The target was a DUF2521 family protein from Bacillaceae.

Target sequence: MGVIFTFKEKRRQKQMIFEKRALRELSLESLRASISRFLKEQPIKNRSIESIMEDYFLESAIESYLLGARYSKFSYYGEQVDAIRNRSLEEEKHLVNHLYHYFYFAGGLEDAANKQEVIYEKCKGFVETWWREGFHKGERRYKLRLIR

Starting minibinder sequence: DEKTIEELREAMYDLFSLANSPTDEAIDDMKARFREILDNSDFDSELTDDLKAAVDGLSVDNFEESYQPAFAAFLRLMNAQSPRLKEILDLLN

Predicted complex (target, then binder):
């Protein structure tokens, strides 16, 4: 590569290194099991739509995991997890809203109006689960570096 | 293009909102809106043609049934425009 990297390109490279490191500990088996459990409880009737939506659930889980991992550094500064989650609140809301909108449309028009709050809370719980998993792994990884 | 993706997302949301009381006029307006967005896009022609065909199939009489193919085609197009998912999957390898 003969191209001089810009400031934005160097920042993106640093982010990619962080993400690769964080994802090393992610279990794809656990992630896919979590998606399967969600879809068993809240089925999507159209199988073609369900198959496509699994990719969106995968993206949502991984983004939530990476978000939690990124915020785990504040645990080193002595902050409690609840306070740390407040720092990421708007980013978490974005992830929840993104997942909610696609899943809401996928669930079928007849059920949508009657299940709106339930669907939103399920999406919120899914995002929170993976945020906490990423946070926990990030804390553990950081503590191991301190021991070394 | 991020702007075109956002226009499609907003159009799909508005289309879903029609489910409560669809009319021939509202459906015709949505068909024109989707066609304009897609005609001005640089997306893969196979994906845009599929979405146009599905949207052209919308009807008041069978709105929920005719809506499903349009939503599936929309999801396939949005998935093809998501370099982030590919990037994440590459990082997992």
């Amino acid at each position: 590569m003969g191209v001089i990297f810009t400031f934005k390109e160097k920042r993106r490279q640093k982010q990619m290194i962080f993400e690769k490191r964080a994802l090393r500990e992610l279990s794809l088996e656990s992630l896919r099991a979590s998606i399967s459990r969600f879809l068993k409880e809240q089925p999507i009737k159209n199988r073609s739509i369900e198959s496509i939506m699994e990719d969106y659930f995968l993206e949502s889980a991984i983004e939530s995991y990476l978000l939690g991992a990124r915020y785990s550094k504040f645990s080193y500064y002595g902050e409690q997890v609840d306070a740390i989650r407040n720092r990421s609140l708007e980013e978490e809301k974005h992830l929840v809203n993104h997942l909610y909108h696609y899943f809401y449309f996928a669930g079928g028009l007849e059920d949508a109006a009657n299940k709106q709050e339930v669907i939103y809370e399920k999406c919120k719980g899914f995002v929170e689960t993976w945020w906490r998993e990423g946070f926990h792994k990030g804390e553990r990884r950081y503590k191991l570096r301190l021991i070394r | 293009d991020e702007k075109t993706i956002e226009e499609l997302r907003e159009a799909m949301y508005d289309l879903f909102s029609l489910a409560n009381s669809p009319t021939d006029e509202a459906i015709d307006d949505m068909k024109a809106r989707f066609r304009e967005i897609l005609d001005n896009s640089d997306f893969d022609s196979e994906l845009t043609d599929d979405l146009k065909a599905a949207v052209d199939g919308l009807s008041v009489d069978n709105f929920e049934e005719s809506y499903q193919p349009a939503f599936a085609a929309f999801l396939r197009l949005m998935n093809a425009q998501s370099p982030r998912l590919k990037e994440i999957l590459d990082l997992l390898n």

All structures and outcomes described here were predicted by a structural model and, although plausible, remain unverified.

The first step made the substitution L75V in helix 4 of the binder, and the modelled interaction got weaker. Leu75 had rested against Ile52, Met53, Tyr56 and Tyr102 of the target and formed a backbone hydrogen bond to Tyr56. Valine lost Met53 and the hydrogen bond, while binder Tyr67 came away from target Leu109. Valine is shorter and branches closer to the backbone, so it probably filled this hydrophobic site less well. The starting design remained the incumbent, the best design so far and the basis for the next step.

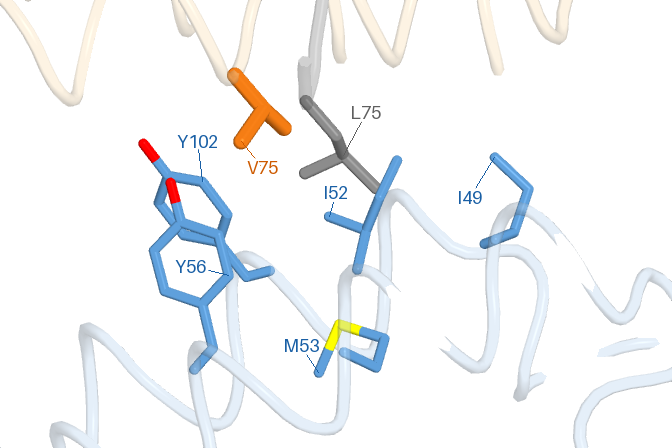
L75V is shown with the old side chain in gray, the new one in orange, and target residues including Ile52, Met53, Tyr56 and Tyr102 in blue. Here and below, any dashes link polar atoms that lie close in one sampled model; the discussion ignores those that don't recur across predictions.

L75G, at the same position, also weakened the modelled interaction. The glycine variant could not be placed reliably on the target, so there were no new contacts to compare with those of leucine. Glycine has no side chain to bury and tends to destabilize helices, and either property could have contributed. Leu75 stayed.

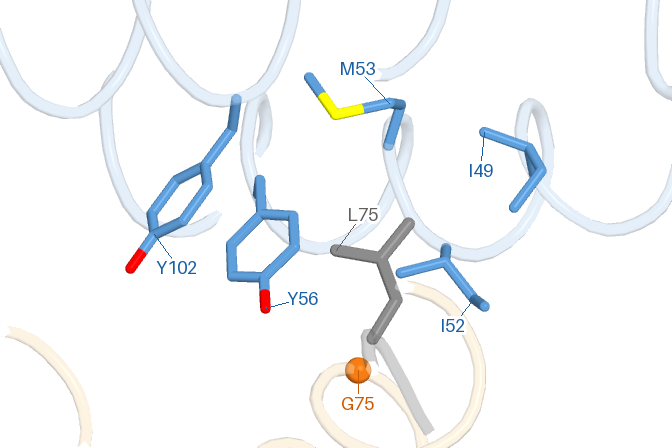
L75G is shown among target Ile49, Ile52, Met53, Tyr56 and Tyr102.

In helix 5, I88K left the modelled interaction about as strong as before. Binder Ile88 had lain against target Ile62 and Glu63. Lysine touched Leu23, Ile62 and Leu66 and formed a salt bridge with Glu63, as suits a long hydrocarbon stem with a charged tip. Contacts also appeared elsewhere with target His101 and Leu26, but the salt bridges from binder Arg84 to target Glu63 and from binder Glu87 to target Arg12 disappeared. Gains and losses may have cancelled, and the substitution was not kept.

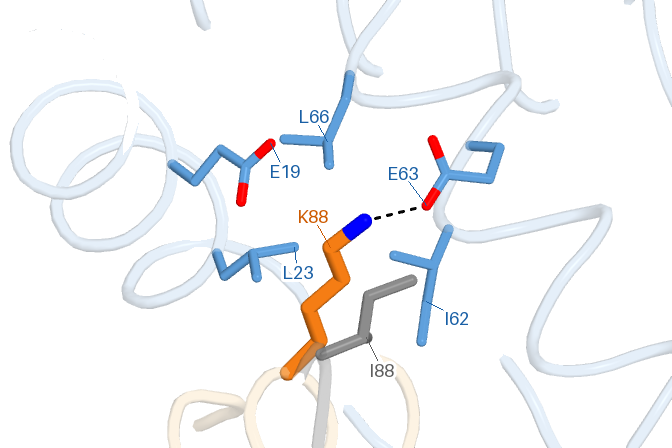
I88K is shown beside target Leu23, Ile62, Glu63 and Leu66.

The next step, E64A, made no appreciable difference to the modelled interaction. Glu64, in binder helix 4, had touched target Leu109 and Glu110, which put negative charges close together. Alanine removed that pairing but only grazed Leu109. Any relief from repulsion was perhaps offset by the lost packing, and the incumbent stood.

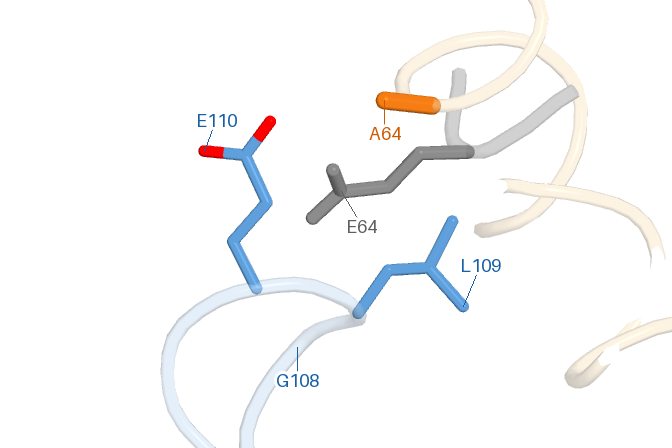
E64A is shown with target Gly108, Leu109 and Glu110.

With Y67M, the modelled interaction became weaker. Tyr67 of binder helix 4 had leaned on target Leu109, whereas the methionine variant gave no dependable arrangement of the complex. A flexible chain may have been a poor replacement for the broad, rigid ring, although there were no new contacts against which to check this idea. Tyrosine was retained.

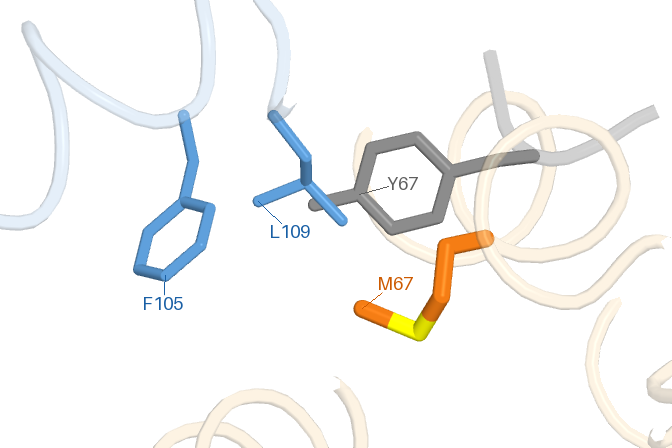
Target Phe105 and Leu109 are drawn beside Y67M.

After N79Y, the modelled interaction held steady. Asn79, in binder helix 4, had made a hydrogen bond to target Asp55 and a backbone hydrogen bond to Tyr56. Tyrosine preserved the backbone bond but simply rested against Asp55, and binder Met78 gained contact with target Tyr102. Trading a polar bond for packing appeared to be an even exchange, and the incumbent was unchanged.

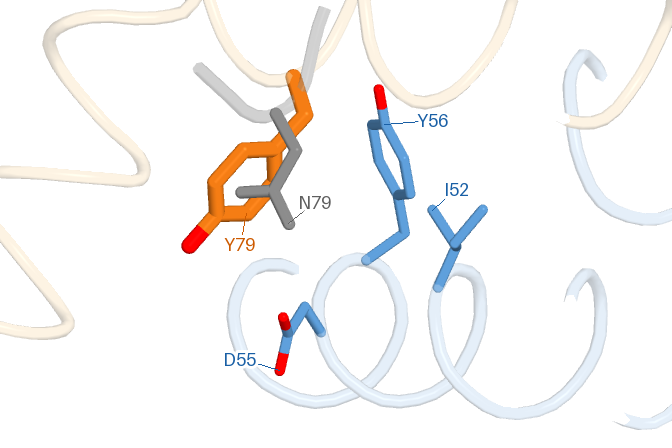
N79Y is shown next to target Ile52, Asp55 and Tyr56.

F16Y, in helix 1, neither strengthened nor weakened the modelled interaction noticeably. Binder Phe16 had contacted target Tyr104, Phe105, Leu109 and Ala112. Tyrosine kept all but Ala112 and added a hydrogen bond to the backbone of Gly108. A hydroxyl group gives up bonds to water when it enters an interface, which may explain why the new bond brought no net benefit. Phe16 stayed in place.

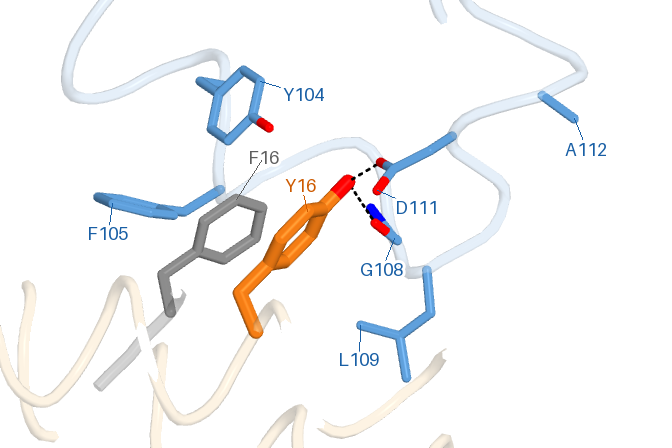
F16Y is shown with target Tyr104, Phe105, Gly108, Leu109 and Ala112.

R84F produced a weaker modelled interaction. From binder helix 5, Arg84 had formed salt bridges with target Glu19 and Glu63. Phenylalanine instead lay against Lys8, Glu59, Ile62, Glu63 and Leu66. Binder Ile88 gained contact with target Leu23, but binder Glu87 lost its salt bridge to target Arg12. The ring found plenty to touch, yet that apparently could not replace a positive charge among acidic side chains, and the substitution was discarded.

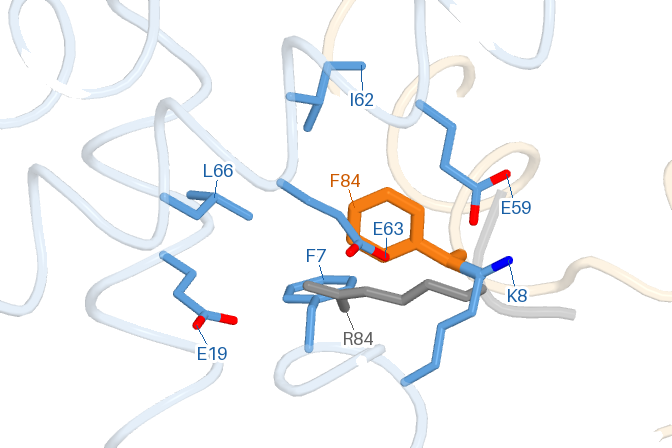
R84F is shown amid target Lys8, Glu19, Glu59, Ile62, Glu63 and Leu66.

Following Q68E, the modelled interaction was essentially unchanged. Gln68 of binder helix 4 had only brushed target Asn46, Ile49 and Gly108. Glutamate formed a hydrogen bond to Asn46 and settled against Ile49. These closer contacts did not explain the flat result, though the cost of partly burying a charge may have played a role. The incumbent kept its glutamine.

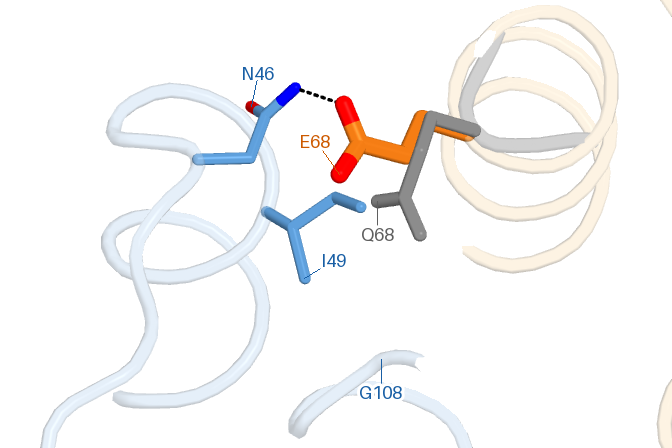
Target Asn46, Ile49 and Gly108 are drawn around Q68E.

L91Q likewise had little effect on the modelled interaction. Leu91, in binder helix 5, had packed against target Lys20 and Leu23, both of which glutamine scarcely reached. Binder Ile88 and Leu92 picked up target Leu23 and Leu26, respectively, while the salt bridge from binder Glu87 to target Arg12 was lost. The neighbours may have made up for the missing leucine, but the substitution was not adopted.

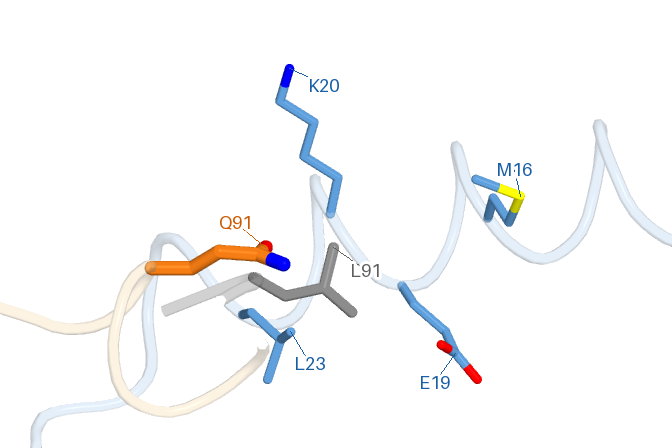
L91Q is shown with target Met16, Glu19, Lys20 and Leu23.

The paired substitutions R9M+Q68L made the modelled interaction weaker. Arg9, in binder helix 1, had formed a hydrogen bond to target Tyr102; methionine lost it and made only glancing contact with His101 and Phe105. Binder Leu68 rested on target Ile49 but offered no polar group to nearby Asn46. Removing either polar side chain could have been responsible, and this step could not separate them. Neither substitution was carried forward.

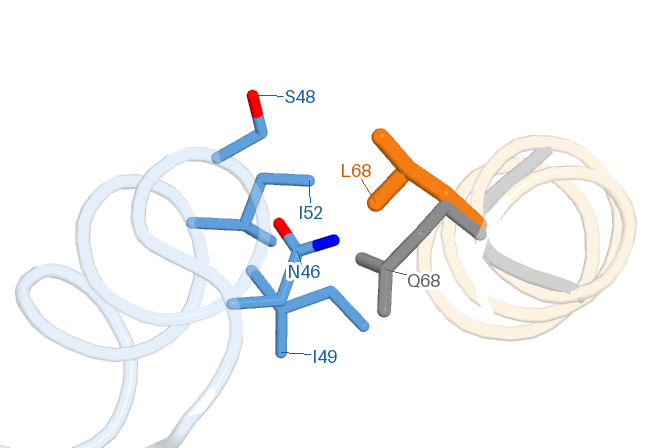
Q68L is shown near target Asn46, Ser48, Ile49 and Ile52, with the old binder superimposed on the new pose.

When R76F was introduced in helix 4, the modelled interaction weakened. Binder Arg76 had lain against target Ile52, and phenylalanine did the same, while binder Leu75 gained contact with target Ile49. These contacts gave no evident reason for the decline. The incumbent kept Arg76.

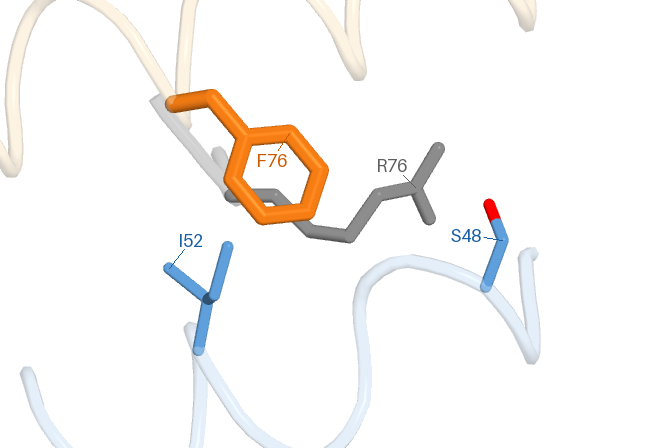
Target Ser48 and Ile52 are drawn beside R76F.

With R9H+L91M, the modelled interaction got stronger. Binder His9 preserved the hydrogen bond that arginine had made to target Tyr102. Binder Met91 kept leucine's contacts with target Lys20 and Leu23 and extended to Met16 and Glu19, plausibly because its unbranched chain could reach farther. Elsewhere, binder Gln68 gained a hydrogen bond to target Asn46, although binder Phe74 left target Tyr102 and binder Arg84 came near the like charge of target Arg12. The substitutions arrived together, so the credit belonged to the pair, and this design became the incumbent.

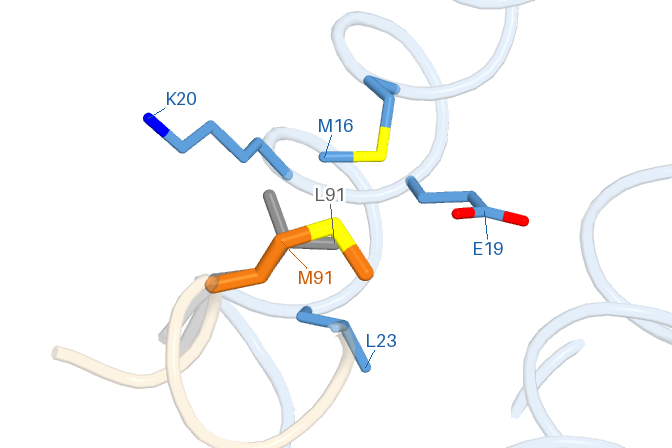
L91M is shown alongside target Met16, Glu19, Lys20 and Leu23.

Made alone on the new incumbent, Q68L weakened the modelled interaction. Binder Gln68 had by now both a hydrogen bond to target Asn46 and contact with Ile49, and leucine kept only the latter. Binder Asn79 also lost its hydrogen bond to target Asp55. Packing around target Tyr102 increased and some like charges moved apart, but these gains seemed insufficient to pay for the missing bonds. Since glutamate had been tolerated earlier, the result suggested a preference for a polar side chain here. Gln68 was retained.

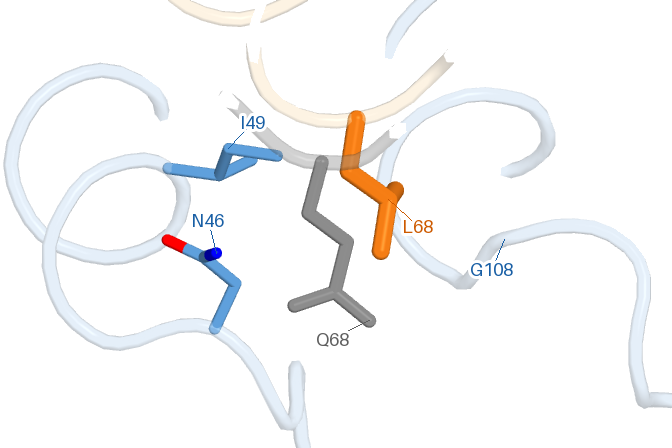
Q68L is shown with target Asn46, Ile49 and Gly108.

F16A+I88Y left the modelled interaction at about the incumbent's strength. Binder Ala16 still touched target Tyr104 and Phe105 but no longer reached Leu109. Binder Tyr88 kept isoleucine's contacts with target Ile62 and Glu63, added Leu23 and Leu66, and formed a hydrogen bond to Glu63. Other residues in binder helix 1 gained packing, while binder Arg76 lost its contacts with target Ser48 and Ile52. A gain at one site might have hidden a loss at the other, or both substitutions might have been neutral. The pair was set aside.

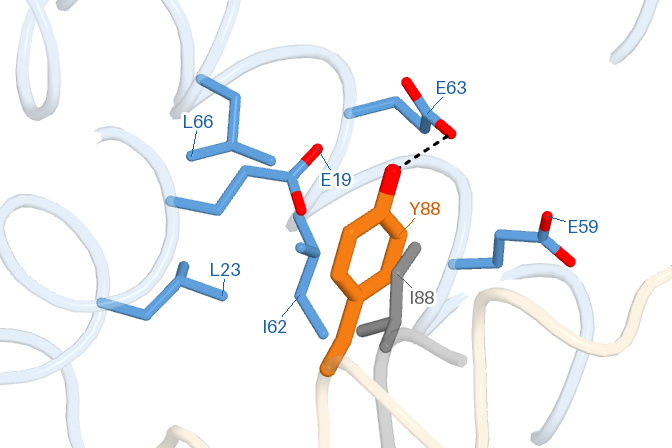
I88Y is shown among target Leu23, Ile62, Glu63 and Leu66.

Y13F brought no clear change in the modelled interaction. Tyr13 of binder helix 1 had lain against target Phe105, and phenylalanine kept that contact while adding His101. Elsewhere, binder Leu92 lost touch with target Leu28. The hydroxyl group appeared dispensable, but removing it offered no advantage, so Tyr13 remained.

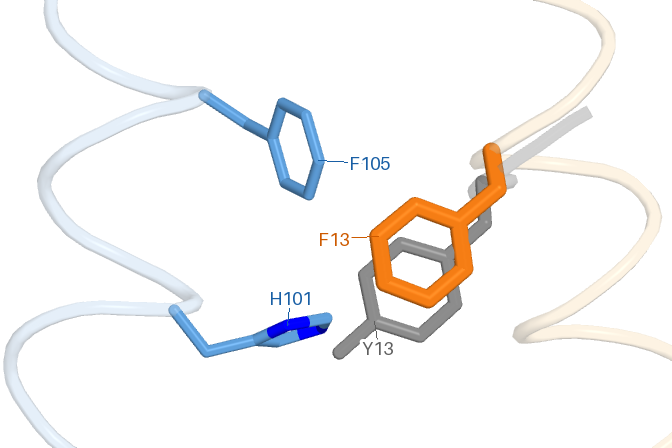
Target His101 and Phe105 are drawn next to Y13F.

N79K strengthened the modelled interaction. Where binder Asn79 had made a hydrogen bond to target Asp55, lysine formed a salt bridge, and the backbone hydrogen bond to Tyr56 survived. Contact between binder Leu92 and target Leu28 was lost. Uncharged tyrosine had made little difference at position 79 in the starting design, which pointed to charge pairing, more than added size, as the likely benefit. Lys79 joined His9 and Met91 in the incumbent.

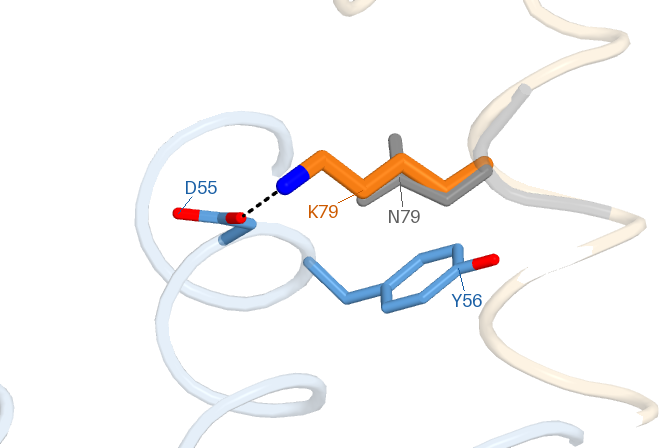
N79K is shown with target Asp55 and Tyr56.

A72L gave a stronger modelled interaction. Ala72, in binder helix 4, had been only just within reach of target Ser48, Ile49 and Ile52. Leucine packed against Ser48 and Ile49, and binder Lys79 gained contact with target Ile52. The larger side chain, which is well suited to a helix, probably covered nonpolar surface that alanine had left open. The substitution was kept.

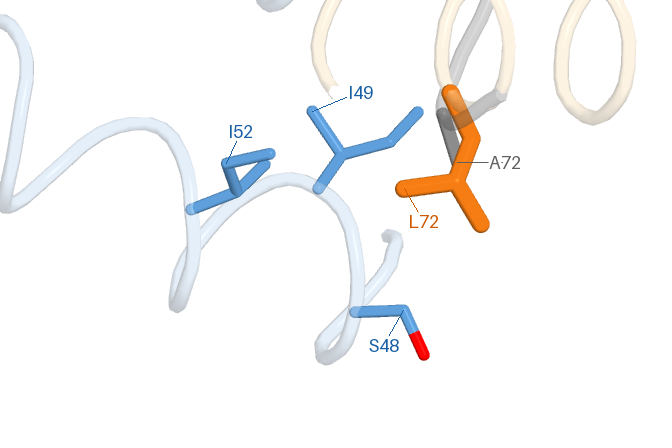
A72L is shown beside target Ser48, Ile49 and Ile52.

The best design overall therefore carried R9H+A72L+N79K+L91M. Its modelled interaction was far stronger than that of the starting design, and its interface was predicted with confidence.

Final minibinder sequence: DEKTIEELHEAMYDLFSLANSPTDEAIDDMKARFREILDNSDFDSELTDDLKAAVDGLSVDNFEESYQPAFLAFLRLMKAQSPRLKEILDMLN

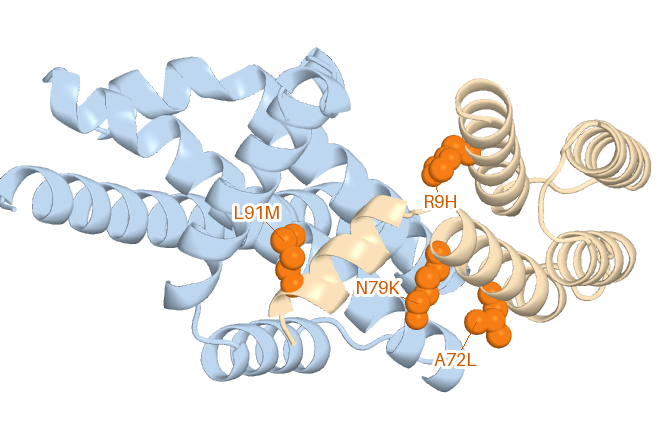
The whole final complex is shown with the target in pale blue, the binder in pale orange, and the side chains that differ from the start as orange spheres.

Taken together, the predictions favored a binder with substantial hydrophobic side chains along helix 4: leucine at 75 against target Ile52, Met53, Tyr56 and Tyr102, leucine at 72 against target Ser48 and Ile49, and tyrosine at 67 against target Leu109. Binder Phe71, which was never varied, and the rings at positions 13 and 16 extended this surface over target Phe105.

Around that core, the predictions favored positive charges at binder position 79, facing target Asp55, and at 84, facing target Glu19 and Glu63, along with a polar side chain at 68 for target Asn46. Histidine at 9, hydrogen-bonded to target Tyr102, and methionine at 91, reaching from target Met16 to Leu23, were favored as a pair. Binder positions 13, 16, 64 and 88 tolerated the substitutions tried. The changes predicted to be worth avoiding were shrinking Leu75, exchanging Tyr67 for methionine, replacing Gln68 with leucine, and putting phenylalanine in place of Arg76 or Arg84.